The target is the chemotaxis response regulator CheY from Chitinophaga.

Target sequence: MIKSILLIDDDADEISILNEAVEMAGSDSTCDWAEGAEKAYGVLRITKPDLILLDYNMPGADGLMCLTEIKKKKELQHIPVIMYSTCINFDMQREAMIKGAFRCIQKPASVYDLVKELKYLFAEV

Starting minibinder sequence: QKSLDELVEEYYPKVLELLEDGKIFDMRILNKYFNRINQYLRAHIDDEEEIQEIMSEVFDIMMREFYKKREEEEEEN

Backbone model:
Amino acid sequence: MIKSILLIDDDADEISILNEAVEMAGSDSTCDWAEGAEKAYGVLRITKPDLILLDYNMPGADGLMCLTEIKKKKELQHIPVIMYSTCINFDMQREAMIKGAFRCIQKPASVYDLVKELKYLFAEV
Amino acid sequence: QKSLDELVEEYYPKVLELLEDGKIFDMRILNKYFNRINQYLRAHIDDEEEIQEIMSEVFDIMMREFYKKREEEEEEN
Repeated sequence: MIKSILLIDDDADEISILNEAVEMAGSDSTCDWAEGAEKAYGVLRITKPDLILLDYNMPGADGLMCLTEIKKKKELQHIPVIMYSTCINFDMQREAMIKGAFRCIQKPASVYDLVKELKYLFAEV
Repeated sequence: QKSLDELVEEYYPKVLELLEDGKIFDMRILNKYFNRINQYLRAHIDDEEEIQEIMSEVFDIMMREFYKKREEEEEEN
């Protein structure tokens, strides 16, 4: 059961969208936001979310590098990490899966579509 | 500590069974097994480069068998 979600994304609009979608899905899940990888490492030293949504293409920090750093840590490696990007191709998907991502999701065009994706994720993890 | 060959032999038959049942055409099922192999490797291997090399080989094997199964179904009927 997913109770907490960490969004790692440098765009502040993304946390507002996620919060709205979680509410529309009828979920009690709380959402935390980390603006980039360095902030995410700080949050993860203190809390252990049930699910991480990680922006694949963050400026100044490679999303795949952040994924690798999370999966290197024994206390964090069990947490499913979903790579989350406006554009996902096969090579991006392959690299993420090799590095331990649970799955890759293309950022939906609407909040309604995000609600659908969240419902699938909640049932899957 | 298991070798690469031993890990592949443990999980590869499960993937083949799903391919023969036709279930592997749902990529979510394939990802589930791929994730279990990754979790197992990380519990037993500390070297990130070694883990990624194994996962790269496992991924390529699984995708090759996936496409091979699709070709066989198209040719049979």

All the structures and outcomes described here are computed predictions, and none has been measured in an experiment.

True or false: Met55Leu would boost the binder's affinity for the target? False; predicted affinity goes down. On the binder's third helix, either side chain rests against the target's Ile98. However, the binder's Arg42 loses a hydrogen bond to the backbone of the target's Lys71, and packing against the target's Thr68 and Lys99 slips, so branched leucine may seat the helix differently. The starting sequence remains the working design, the one on which mutants are built.

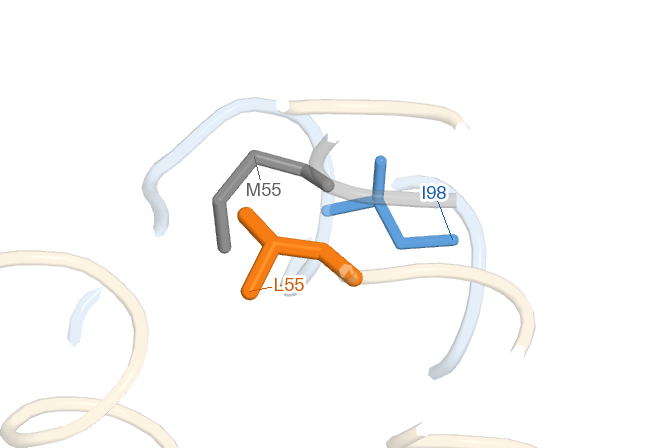
Met55Leu beside the target's Ile98, with the old side chain gray, the new one orange and the target residue blue. The close-ups each come from a single predicted structure, whose polar contacts are dashed; the discussion ignores those that don't recur across predictions.

Does binding get worse or better with Asn31Asp? Most likely neither, according to the prediction. On the binder's second helix, aspartate keeps asparagine's contact with the target's Met97 and adds a salt bridge to its Arg103. The charges suit each other, but the cost of shedding water may offset their attraction. The mutant is set aside.

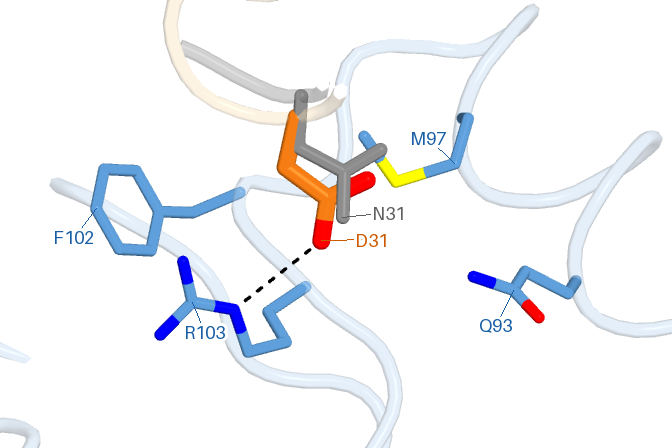
Asn31Asp with the target's Gln93, Met97, Phe102 and Arg103.

Would you expect Asn31Asp/Asn35Trp to loosen the binder's hold? No, it is predicted to tighten it. Asp31 again pairs with the target's Arg103. One turn along the second helix, Trp35 gives up asparagine's hydrogen bond to the backbone of the target's Phe102 but still lies against that residue. The binder's Arg28 also gains packing and a backbone hydrogen bond with the target's Arg103.

Since Asn31Asp alone makes little difference, the gain seems to need tryptophan, by itself or together with aspartate. Its broad ring plausibly buries more surface. Both mutations enter the working design.

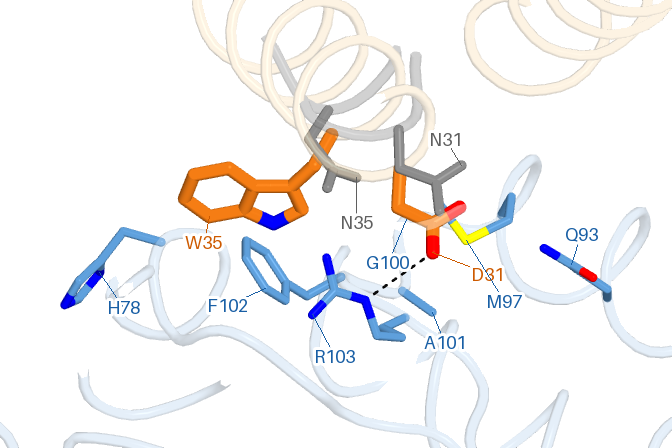
Asn31Asp/Asn35Trp among target residues including Met97, Phe102 and Arg103.

Is the Arg42Trp/Ser56Asp mutant a stronger binder than the working design? No, it is modelled as weaker. On the second helix, Arg42 donates hydrogen bonds to the backbone of the target's Lys71 and Lys99; tryptophan loses these and leans on the target's Lys71 and Lys72. On the third helix, Asp56 turns serine's hydrogen bond with the target's Arg94 into a salt bridge. The lost bonds may outweigh that pairing, though the two effects cannot be separated. Neither mutation is kept.

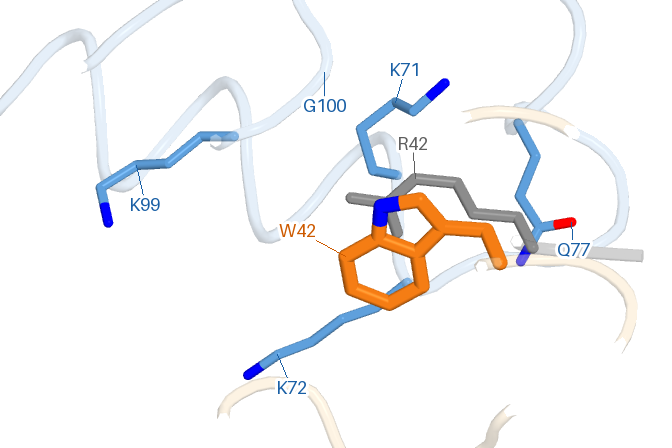
Arg42Trp near the target's Lys71, Lys72, Gln77 and Lys99.

Is binding enhanced by Arg28Tyr/Phe59Tyr? No, computed binding is essentially unaltered. On the second helix, Tyr28 removes a positive charge from beside the target's Arg103 and reaches its Tyr120, but forfeits a salt bridge to its Glu117. On the third helix, Tyr59 keeps phenylalanine's contacts with the target's Arg94 and Met97 while losing Phe90. Gains and losses may cancel, and the working design stands.

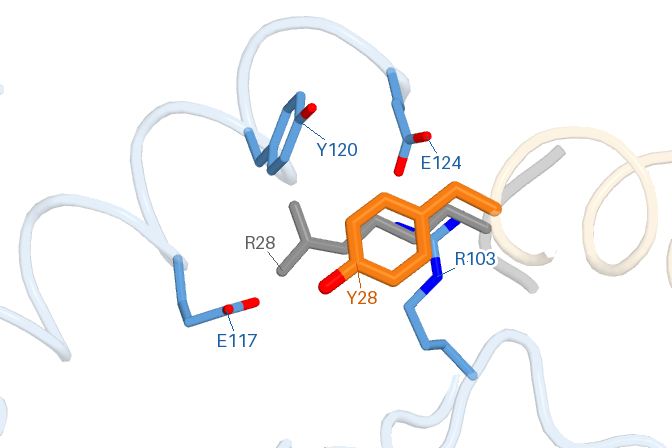
Arg28Tyr with the target's Arg103, Glu117, Tyr120 and Glu124.

How would Lys32Arg change the interaction? The prediction is that it likely wouldn't. Lys32, on the binder's second helix, lies against the target's Glu124, whereas arginine only grazes the target's Phe102, Arg103 and Glu124. The charge is conserved and the contacts are light, which may explain the indifference. Lysine stays.

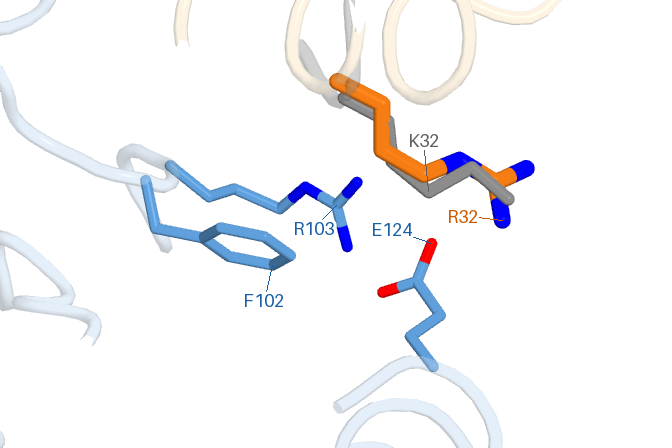
Lys32Arg beside the target's Phe102, Arg103 and Glu124.

True or false: Arg28Glu/Trp35Ser would raise affinity for the target? False; computed affinity falls. Glu28 replaces arginine's like-charge encounter with the target's Arg103 with a salt bridge, and hydrogen bonds to its Tyr120. But little Ser35 hardly reaches the target's Phe102, where tryptophan rests, and the binder's Asp31 loses its own bridge to Arg103. Removing the large ring is a plausible cause, although glutamate may share the blame. Both mutations are dropped.

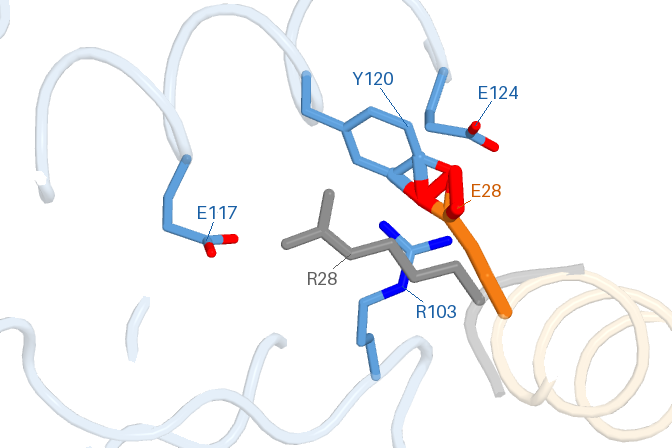
Arg28Glu with the target's Arg103, Glu117, Tyr120 and Glu124.

Can you tell whether binding gets worse or better with Asn38Asp/Asp46Glu? Most likely neither, as modelled. On the second helix, Asn38 hydrogen bonds to the backbone of the target's Ile98 and touches its Gly100. Aspartate exchanges these for a salt bridge to the target's Lys71, perhaps an even trade. In the binder's following loop, either acid at position 46 pairs with the target's Lys74. The working design is unchanged.

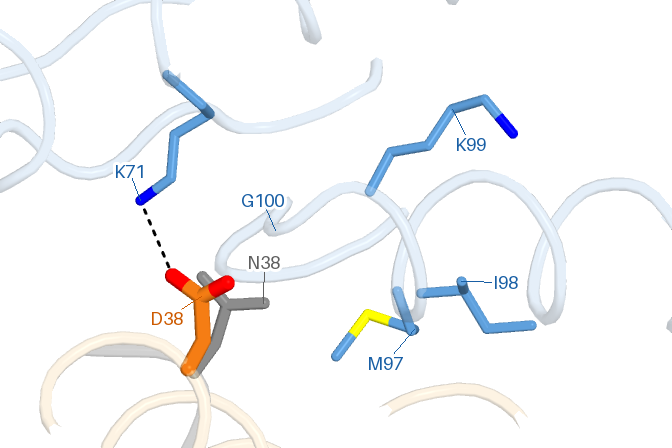
Asn38Asp near the target's Lys71 and its stretch from Met97 to Gly100.

Would you expect Asn38Leu/Asp60Gln to loosen the hold on the target? Yes, the predicted hold loosens greatly. The mutant cannot be placed reliably on the target, so its contacts are unknown. Chemically, leucine's side chain cannot replace Asn38's hydrogen bond to the target's Ile98 backbone, and neutral glutamine cannot replace the salt bridge from Asp60, on the third helix, to the target's Arg94. Either loss could matter, and neither mutation is kept.

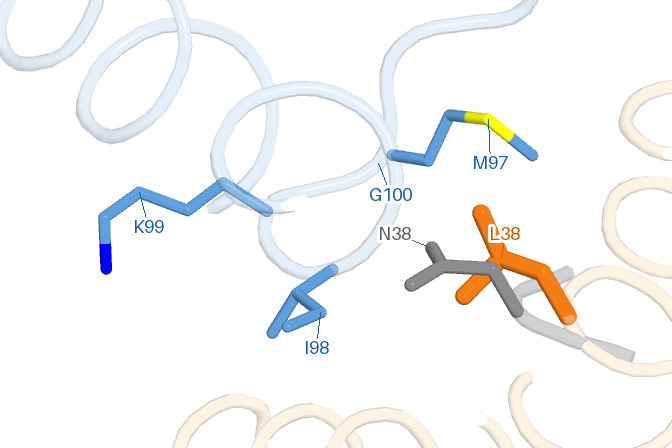
Asn38Leu with the target's Met97, Ile98, Lys99 and Gly100.

Does Trp35Leu/Met55Tyr make a stronger binder than the working design? No, it is predicted to be far weaker. Again no dependable bound arrangement emerges. Leucine offers less surface than tryptophan to the target's Phe102, while a rigid tyrosine may crowd the place where methionine meets the target's Ile98. These are only inferences from the old contacts, and the pair is discarded.

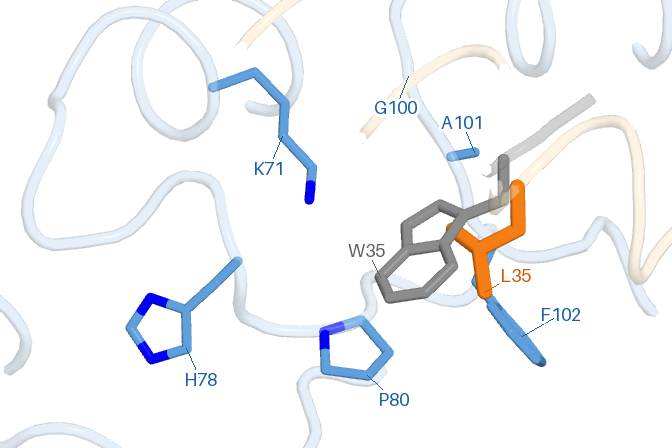
Trp35Leu, overlaid on the working design's pose, near target residues including Pro80, Gly100 and Phe102.

Does Gln39Ala enhance binding? No, predicted binding is essentially the same. Gln39, on the second helix, merely brushes the target's Lys71, Gln77 and His78, and alanine makes no lasting contact. There seems to be little to lose here, but nothing is gained, so glutamine remains.

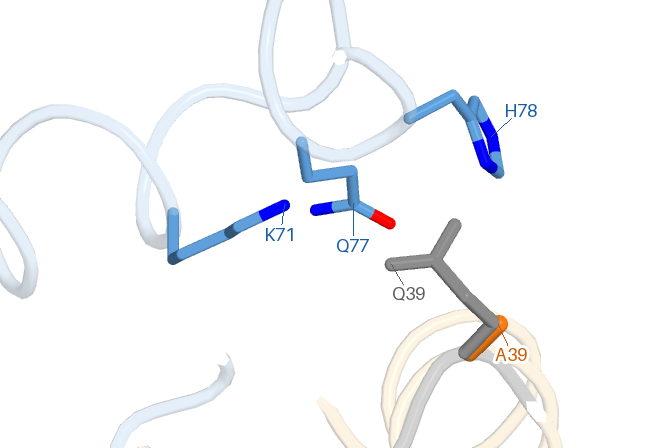
Gln39Ala beside the target's Lys71, Gln77 and His78.

What would Phe59Leu do to the interaction? It is expected to weaken it. The binder's Phe59 spreads across the target's Phe90, Arg94 and Met97, whereas leucine leaves them for the target's Ile98. Hydrophobicity alone appears insufficient, and the reach of a flat aromatic ring probably matters. Leucine is not adopted.

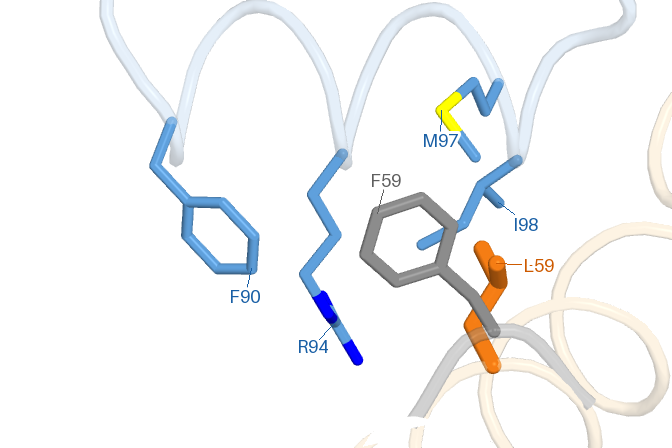
Phe59Leu with the target's Phe90, Arg94, Met97 and Ile98.

True or false: Met27Gln/Phe59Tyr would boost affinity? True, predicted affinity goes up. On the second helix, Gln27 only skims the target's Gln93, as methionine does. Tyr59 keeps a ring against the target's Arg94 and Met97 while losing Phe90, and the binder's Gln39 gains a hydrogen bond to the backbone of the target's Gln77.

These contacts do not clearly explain the gain. Phe59Tyr brings no improvement when paired with Arg28Tyr, and neither of the present mutations is tested alone, so the credit stays with the pair. Both join the working design.

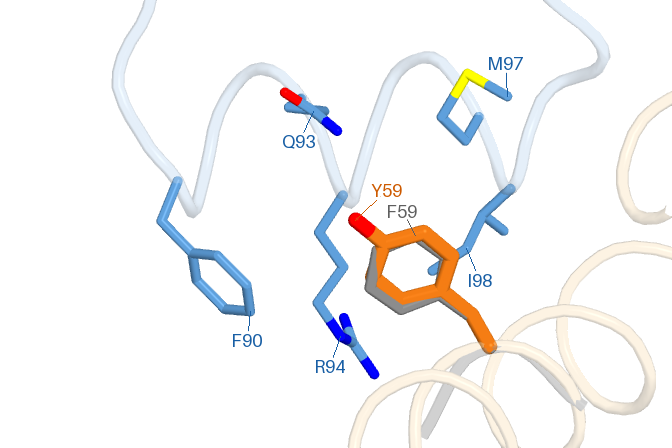
Phe59Tyr among the target's Phe90, Gln93, Arg94, Met97 and Ile98.

Is binding worse or better with Arg28Glu/Met55Val? Most likely worse, the prediction says. Glu28 touches the target's Tyr120 but loses arginine's packing and backbone hydrogen bond with its Arg103. Val55 still meets the target's Ile98, though valine is shorter than methionine and less suited to a helix. Both mutants containing Arg28Glu fare worse, which casts suspicion on it without isolating it. Neither mutation is carried forward.

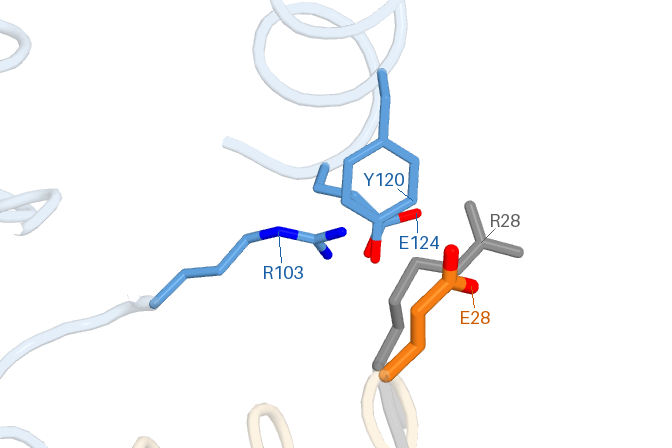
Arg28Glu near the target's Arg103, Tyr120 and Glu124.

Would you expect Met55Leu to loosen the hold of the present working design? No, the modelled hold is about the same. Leucine again preserves the contact with the target's Ile98. The binder's Asn38 loses its contacts with the target's Ile98 and Gly100, while Trp35 gains packing against the target's Lys71, Ile79 and Ala101. The starting design lacks this tryptophan, so such compensation may explain why the same mutation is costly there. Methionine is retained.

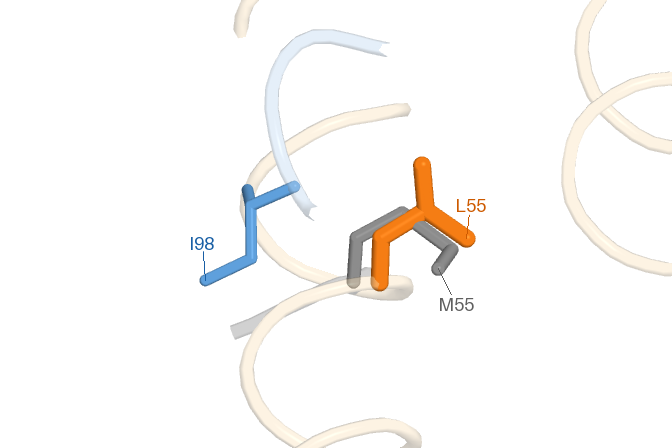
Met55Leu next to the target's Ile98.

Is the Met63His mutant a stronger binder than the working design? Yes, it is predicted to be stronger. Neither residue at this third-helix position keeps in contact with the target, so direct contacts offer no explanation. Elsewhere, the binder's Phe34 gains packing against the target's Ile98, and Trp35 and Asn38 gain hydrogen bonds to the target's backbone at Gly100 and Met97, respectively, while the binder's Arg42 lets go of the target's Lys71. Histidine may subtly alter how the helices settle. The mutation is kept.

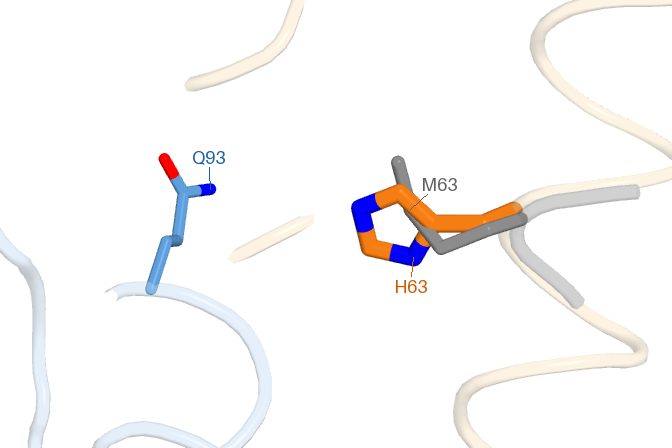
Met63His with the target's Gln93.

The best design overall carries Met27Gln/Asn31Asp/Asn35Trp/Phe59Tyr/Met63His. It is predicted to bind far better than the starting design, with a confidently modelled interface.

Final sequence: QKSLDELVEEYYPKVLELLEDGKIFDQRILDKYFWRINQYLRAHIDDEEEIQEIMSEVYDIMHREFYKKREEEEEEN

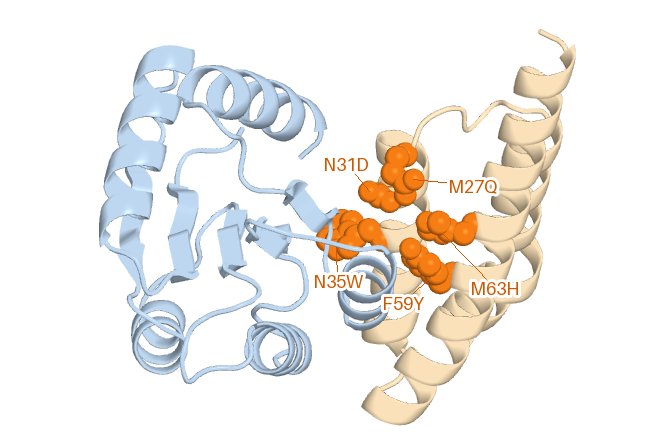
The whole final complex, with the target pale blue, the binder pale orange and the side chains that differ from the start as orange spheres.

What, then, does this target want from a binder? The predictions favor hydrophobic cover for the target's Met97 and Ile98, supplied by the binder's Phe34, Met55 and an aromatic ring at position 59, along with a large tryptophan at position 35 against the target's Pro80 and Phe102. Around this patch, they favor keeping the binder's Asn38 and Arg42 as hydrogen bond donors to the target's backbone. The binder's acidic Asp31, Asp46 and Asp60 face the target's Arg103, Lys74 and Arg94, respectively, and its Arg28 reaches the target's Glu117 and Glu124. Gln27, together with Tyr59, is also favored, as is His63, for reasons the contacts leave open.

The predictions discourage leucine at binder position 59, and tolerate it at 55 only in some backgrounds. Paired mutations, which give less certain evidence, also argue against shrinking Trp35, placing glutamate at 28, tryptophan at 42, or valine or tyrosine at 55, and removing the polar contacts of Asn38 and Asp60 together. An added salt bridge is no guarantee of better predicted binding.